Mutational analysis of a nanobody designed against an archaeal DUF4258 protein

The target is a DUF4258 domain-containing protein from Archaea.

Target sequence: MDINDIKEKIQINDYEISLHALEKSFERKIWKDDIEHAIMNGEIIEDYKDDKPYPSCLICGKTRDMQPIHIVCTYPPIVRIITIYFPDKDKWIDYKIRIK

Starting nanobody sequence (numbered sequentially, as is the target): EVQLVESGGGLVQTGGSLRLSCTASGSMSSFYNLGWYRQVPGTQYELVAGINMFGETSYEDSVKGRFTISRDNAKNTLYLQMNSLKPEDTGMYYCAGKLLEPYEESWGQGTQVTVSS

In silico complex, binder last:
Amino acid sequence: MDINDIKEKIQINDYEISLHALEKSFERKIWKDDIEHAIMNGEIIEDYKDDKPYPSCLICGKTRDMQPIHIVCTYPPIVRIITIYFPDKDKWIDYKIRIK
Amino acid sequence: EVQLVESGGGLVQTGGSLRLSCTASGSMSSFYNLGWYRQVPGTQYELVAGINMFGETSYEDSVKGRFTISRDNAKNTLYLQMNSLKPEDTGMYYCAGKLLEPYEESWGQGTQVTVSS
């Protein structure tokens, strides 16, 4: 699975946003268009093949305002946005590589 | 750092029951998913049962119908009810899960379950 499989679902509006992700996006003023922009122009930076019940991934992209953002979602057939956050620069090199 | 602490392990005879508990130092709502894993020495970790924040559960085939995972948000506790225990259920049982922010694993230290014939 690669990000293009996810992008295809985003383009046809065939995805879900979890209540948690929706609440965080509201608190942080991240609009649905920002989420879509970040996925369409982002990249998978971590792959969680063993997540249950469904595999997931971490996408790093940018909002329309060019702010780095992390989005965790599942892969097709059901793309579900699990969580959304602005990465802490102290925990990520270039917002993409986890500092251990 | 959110810590997970297991309890409820012990020695039990075949056919017996145990209830494992797992508490978090923070809120259980900080986790996307939580699960119970077990390991027999010299083997890989095996997911026994899992539950995500949507209430969707999964069980390893050998425990279906015998084990039940549940969470009680008011008590900040994840449970594994284990019934009809068999010697092959013997192992170290771990509570583990994925935090929502940042998205990362957290593991407990484990509790021993020993099922005698």

Every structure and binding effect described here is predicted by computation rather than measured.

The p.Met53Phe variant, altered in CDR2, is set against the starting sequence, and its predicted binding is superior. Met53 lies against target His20; phenylalanine keeps that contact and also reaches target Ser18 and Ile82. Elsewhere, nanobody Ser58 meets target Pro53. A flat, rigid ring probably covers this patch more fully than a flexible methionine does. The variant becomes the parent sequence.

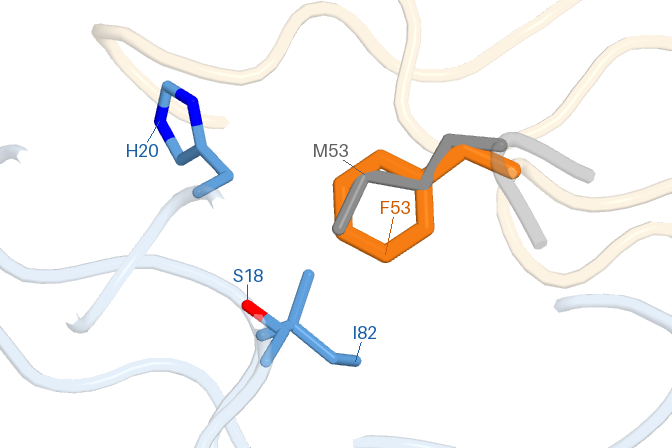
The p.Met53Phe site with target Ser18, His20 and Ile82, showing the old side chain in gray, the new one in orange and target residues in blue. These views use one predicted model apiece and draw its polar contacts as dashes; the text goes by what most predictions agree on, which may be fewer bonds.

Against the target, the CDR3 variant p.Pro102Val is predicted to perform far worse than the parent sequence. Pro102 only grazes target Tyr85, Lys91 and Arg98, yet with valine the complex cannot be modelled reliably. Such light contacts do not explain the loss. Proline restricts backbone rotation and may hold the loop in the shape its neighbors need, and it is retained.

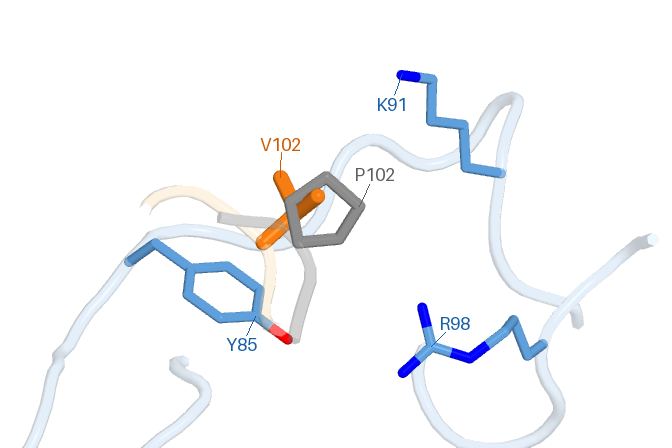
The p.Pro102Val site with target Tyr85, Lys91 and Arg98.

Predicted binding with p.Tyr103Trp, also in CDR3, improves greatly. Tyr103 contacts target Tyr48, Asp51 and Val72 and hydrogen-bonds to target Asp51 and Ser56. Tryptophan gives up those bonds and a backbone bond to target Tyr85, but hydrogen-bonds to Tyr48 and nestles among Tyr48, Leu58, Val72 and Tyr85, keeping a backbone bond to target Arg98. Nanobody Glu101 gains a salt bridge to target Lys24, while nanobody Glu104 loses its bridge to Arg98. The larger indole ring appears to fill this mostly hydrophobic pocket better, and the mutation is carried forward.

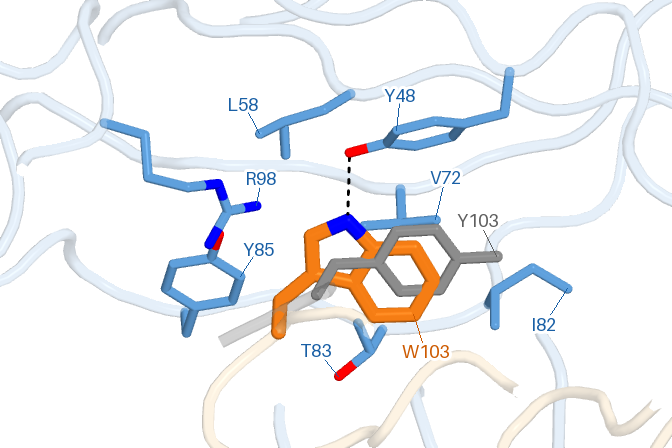
The p.Tyr103Trp site with target Tyr48, Leu58, Val72, Ile82, Thr83, Tyr85 and Arg98.

With p.Phe53Trp and p.Ser58Pro together in CDR2, the nanobody is expected to underperform the parent sequence by a wide margin. Trp53 touches the same target residues as phenylalanine, Ser18, His20 and Ile82, while position 58 shifts from target Pro53 to Lys52. Nanobody Leu47 loses target Lys52, and nanobody Phe54 loses Ser18. Either the bulkier ring or a backbone distorted by proline could be responsible, and neither mutation is kept.

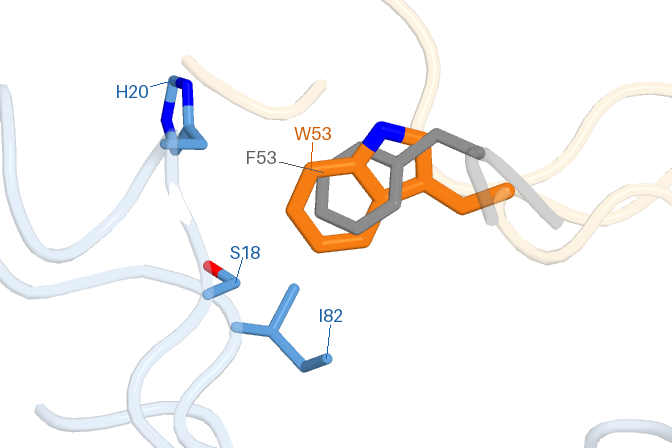
The p.Phe53Trp site with target Ser18, His20 and Ile82.

The p.Phe53Tyr variant is compared with the parent sequence, and its modelled binding is inferior. Tyrosine forms a hydrogen bond to target Ser18 but loses the close packing that phenylalanine has with target Ser18, His20 and Ile82. Accommodating the hydroxyl may draw the ring off this surface, suggesting that nonpolar coverage is worth more here than the polar bond. Phe53 stays.

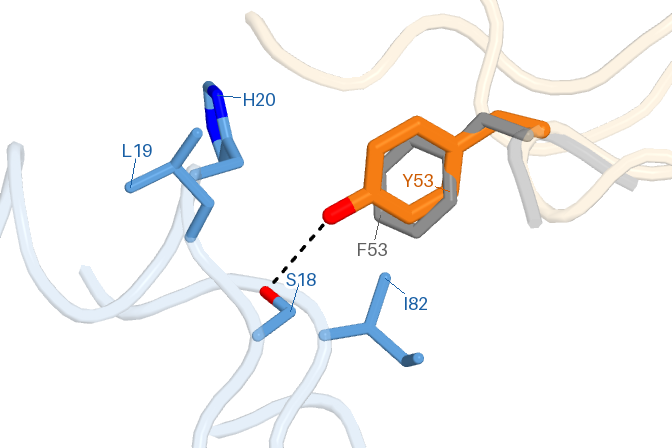
The p.Phe53Tyr site with target Ser18, Leu19, His20 and Ile82.

The CDR2 variant combining p.Gly50Ser and p.Ile51Pro is predicted to perform far worse than the parent sequence. Gly50 and Ile51 only brush target Lys52 and Pro53, respectively, and neither replacement makes lasting contact. Nanobody Glu56 loses its salt bridge to target Arg80, and nanobody Phe54 leaves target Ser18, although CDR3 gains some contacts. Adding a side chain at a glycine or placing proline in a strand could each disturb the base of CDR2. Both are discarded.

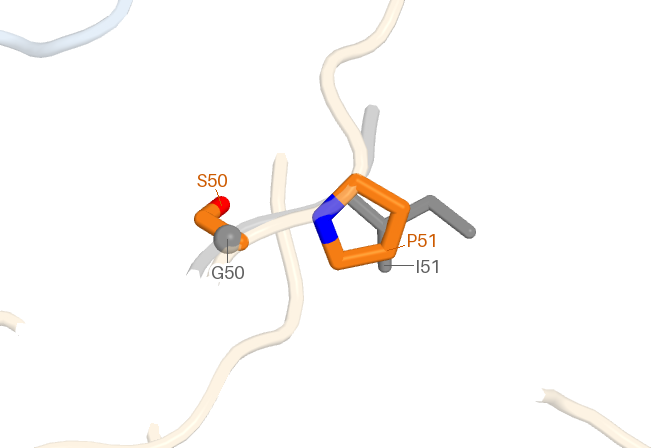
The p.Gly50Ser and p.Ile51Pro sites, with the old nanobody laid onto the new pose and no target residue close enough to be drawn.

Computed binding with p.Phe54Trp and p.Ser58Phe, both in CDR2, improves. Trp54 keeps phenylalanine's contacts with target Ser18 and Arg80 but not with Ile82. Phe58 rests against target Lys52, whereas serine touches target Pro53, and nanobody Pro102 settles against target Lys91. Aromatic faces pair well with the long, positively charged side chains of arginine and lysine, which may account for the gain. The separate contributions are unresolved, and both mutations enter the parent sequence.

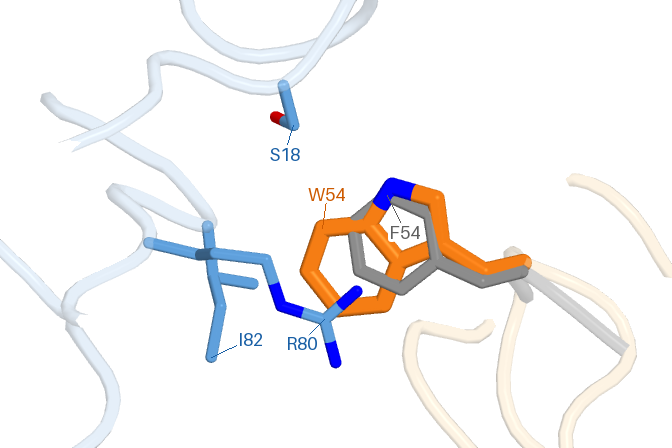
The p.Phe54Trp site with target Ser18, Arg80 and Ile82.

With p.Trp103Ile, the nanobody is expected to fall far short of the parent sequence. Isoleucine still reaches target Tyr48, Leu58 and Val72 and makes backbone hydrogen bonds to target Tyr85 and Arg98. It lacks tryptophan's hydrogen bond to Tyr48 and its packing with target Thr83 and Tyr85, and the salt bridge from nanobody Glu101 to target Lys24 disappears. Hydrophobicity alone seems insufficient in a pocket where tryptophan also surpasses tyrosine, so Trp103 is retained.

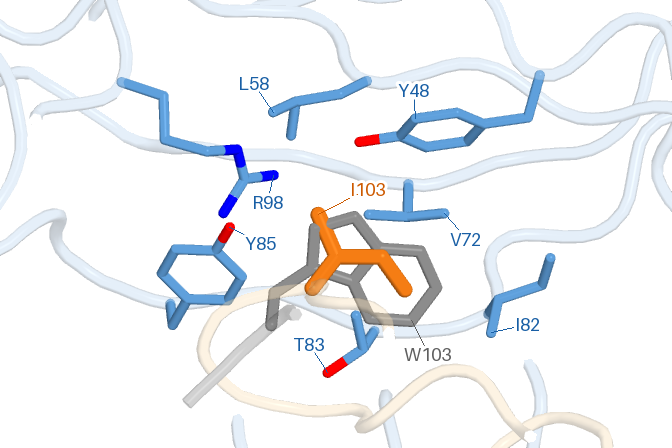
The p.Trp103Ile site with target Tyr48, Leu58, Val72, Ile82, Thr83, Tyr85 and Arg98.

The p.Trp54Tyr variant is set against the parent sequence, and its predicted binding is essentially indistinguishable. Tyrosine loses the contact with target Ser18 but remains against target Arg80. This suggests that an aromatic ring beside the arginine matters more than the extra reach of the indole. With no clear gain, the parent sequence keeps Trp54.

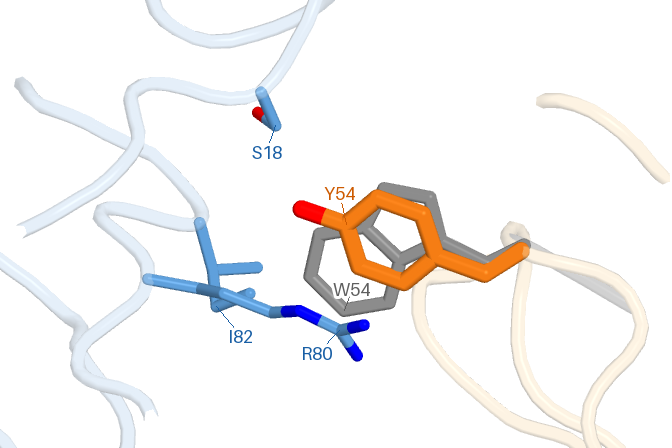
The p.Trp54Tyr site with target Ser18, Arg80 and Ile82.

The variant carrying p.Trp54Ile and p.Phe58Trp is modelled as performing worse than the parent sequence. Ile54 loses target Ser18 and hardly reaches target Arg80, while Trp58 keeps target Lys52 and adds Pro53. Nanobody Phe53 also loses target His20, and nanobody Leu100 loses target Thr83. The result is consistent with a need for a ring beside Arg80, although Trp58 could share the responsibility. Neither mutation is adopted.

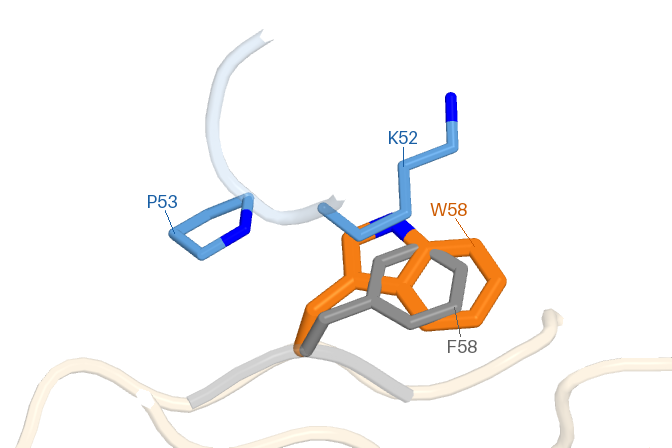
The p.Phe58Trp site with target Lys52 and Pro53.

Predicted binding with p.Phe53Ile in CDR2 and p.Leu100Val in CDR3 worsens sharply. In place of phenylalanine's contacts with target Ser18, His20 and Ile82, isoleucine merely skims Ser18. Val100 stays against His20 but has a backbone hydrogen bond to target Thr83 where leucine has close packing. The salt bridge from nanobody Glu101 to target Lys24 is also lost. Shrinking both side chains around His20 probably leaves that region poorly covered, and the parent sequence is unchanged.

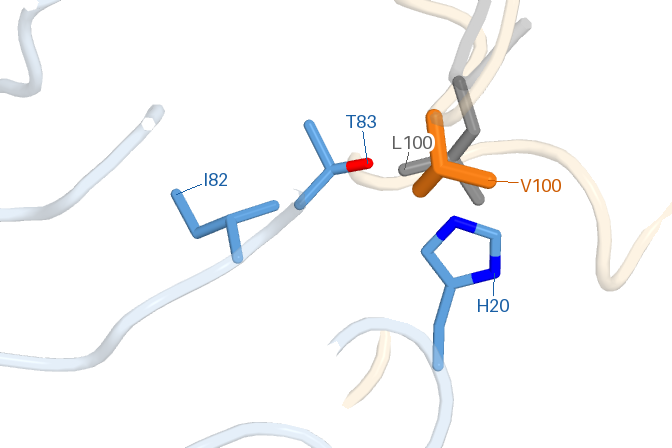
The p.Leu100Val site with target His20, Ile82 and Thr83.

With p.Tyr32Leu in CDR1 and p.Glu104Asp in CDR3, the nanobody is predicted to underperform the parent sequence severely. Tyr32 lies against target Ile82, and Glu104 makes only marginal contact with target Arg98. The variant yields no dependable binding geometry, so its contacts cannot be read. Removing the ring at position 32 may matter more than shortening a peripheral acid, but this pair does not separate them. Both are dropped.

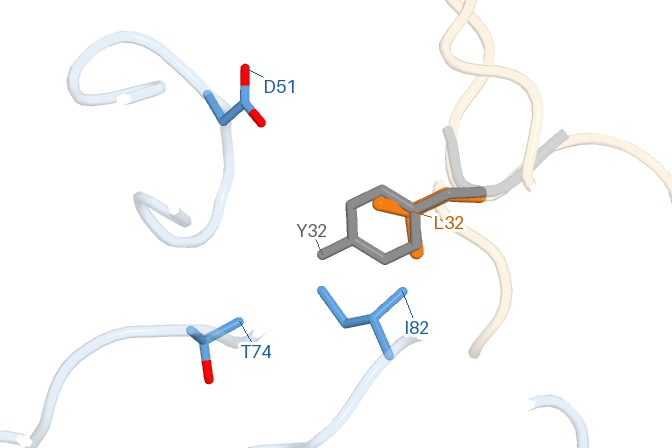
The p.Tyr32Leu site with target Asp51, Thr74 and Ile82.

The variant with p.Phe53Leu and p.Leu100Tyr is compared with the parent sequence, and its computed binding is far inferior. Leu53 holds none of phenylalanine's contacts with target Ser18, His20 and Ile82, whereas Tyr100 touches target His20 and Thr83 just as leucine does. The vacated patch is a plausible cause, though crowding by the tyrosine cannot be excluded. Phe53 and Leu100 remain.

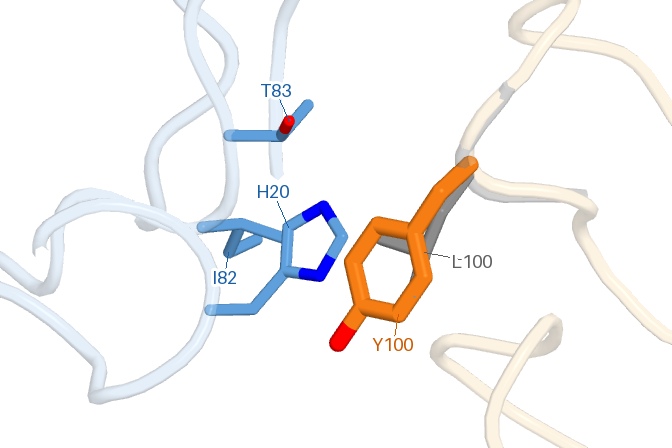
The p.Leu100Tyr site with target His20, Ile82 and Thr83.

Against the target, the p.Tyr32Asn variant is expected to perform far worse than the parent sequence. Tyrosine's contact with target Ile82 gives way to a complex whose arrangement is uncertain. A small polar amide is probably a poor substitute for a broad ring against this hydrophobic residue. This result shows that a mutation at position 32 alone can cause a large predicted loss, and Tyr32 is kept.

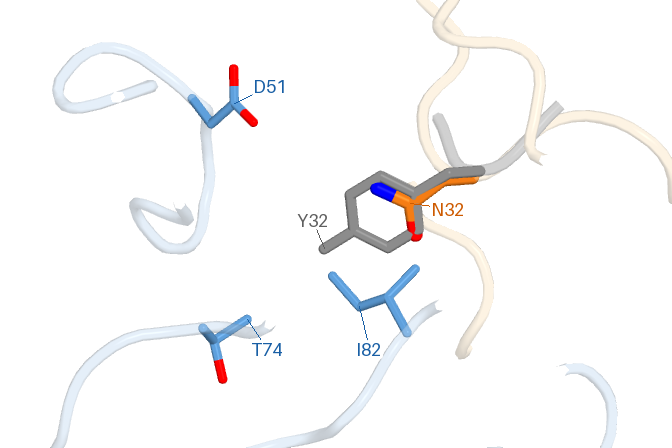
The p.Tyr32Asn site with target Asp51, Thr74 and Ile82.

Modelled binding with the CDR2 mutation p.Asn52Ile worsens. Asn52 sits at the edge of contact with target Pro53 and Arg80, while isoleucine presses against target Pro53 and Tyr54. Nanobody Trp54, Glu56 and Phe58 also gain contacts with that target loop. However, nanobody Phe53 and Trp54 both leave target Ser18, and Glu56 loses its salt bridge to Arg80. The hydrophobic side chain seems to pull CDR2 away from more valuable partners, and it is not adopted.

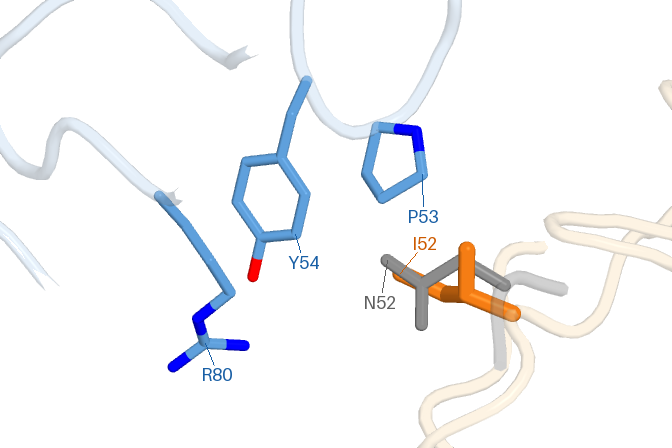
The p.Asn52Ile site with target Pro53, Tyr54 and Arg80.

With p.Tyr32His, the nanobody is predicted to underperform the parent sequence by a large margin. Histidine preserves the contact with target Ile82, but nanobody Phe53 loses Ile82, Lys98 loses target Tyr48, and Leu100 loses target Thr83. Gains elsewhere, including a hydrogen bond from nanobody Asn33 to target Asp51, do not compensate. Touching Ile82 is evidently not enough; the larger tyrosine ring may also support the neighboring loops, and it stays.

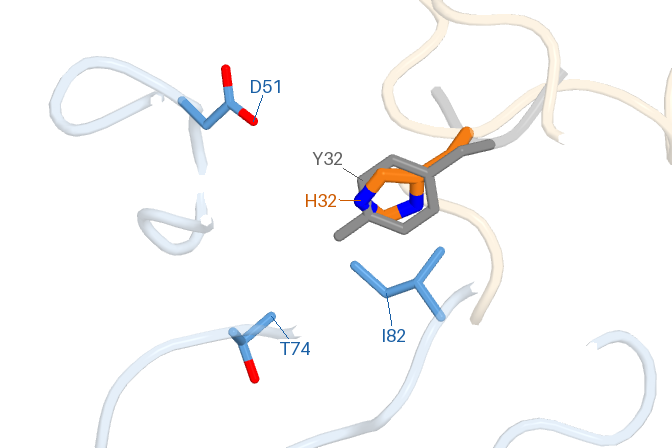
The p.Tyr32His site with target Asp51, Thr74 and Ile82.

The best design overall carries p.Met53Phe, p.Phe54Trp, p.Ser58Phe and p.Tyr103Trp. Its interface is modelled with confidence, and its predicted binding is far better than that of the starting nanobody.

Final sequence: EVQLVESGGGLVQTGGSLRLSCTASGSMSSFYNLGWYRQVPGTQYELVAGINFWGETFYEDSVKGRFTISRDNAKNTLYLQMNSLKPEDTGMYYCAGKLLEPWEESWGQGTQVTVSS

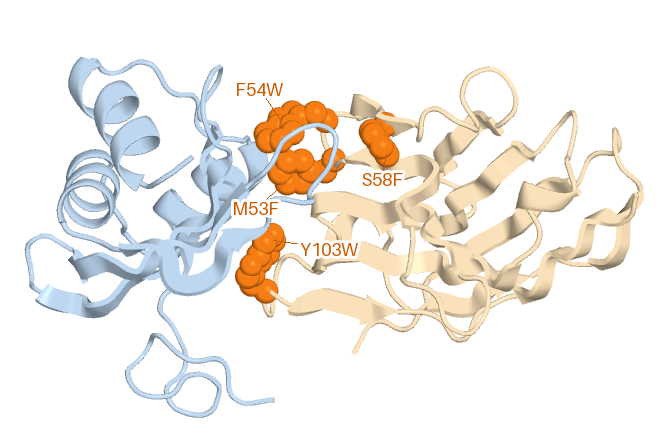
The whole final complex, with the target in pale blue, the nanobody in pale orange and the side chains that differ from the start as orange spheres.

For this target, the predictions favor aromatic side chains matched to each site. Nanobody position 103 is best served by tryptophan, which fills the pocket of target Tyr48, Leu58, Val72, Thr83 and Tyr85 and hydrogen-bonds to Tyr48. Position 53 favors phenylalanine across target Ser18, His20 and Ile82, and position 32 favors tyrosine beside Ile82. Position 54 accepts tryptophan or tyrosine against target Arg80. Phe58 against target Lys52 and Leu100 against target His20 and Thr83 belong to the best design, although neither is tested alone. Salt bridges complete the interface: nanobody Glu56 with target Arg80, nanobody Lys98 with target Asp51, and nanobody Glu101 with target Lys24 and Arg28.

The predictions argue against smaller side chains at nanobody positions 32 and 103, a hydroxyl on the ring at 53, and isoleucine at 52, whose new contacts displace existing ones. They also favor keeping Pro102 and, on the evidence of paired mutations only, avoiding isoleucine or leucine at 53 and new prolines in CDR2.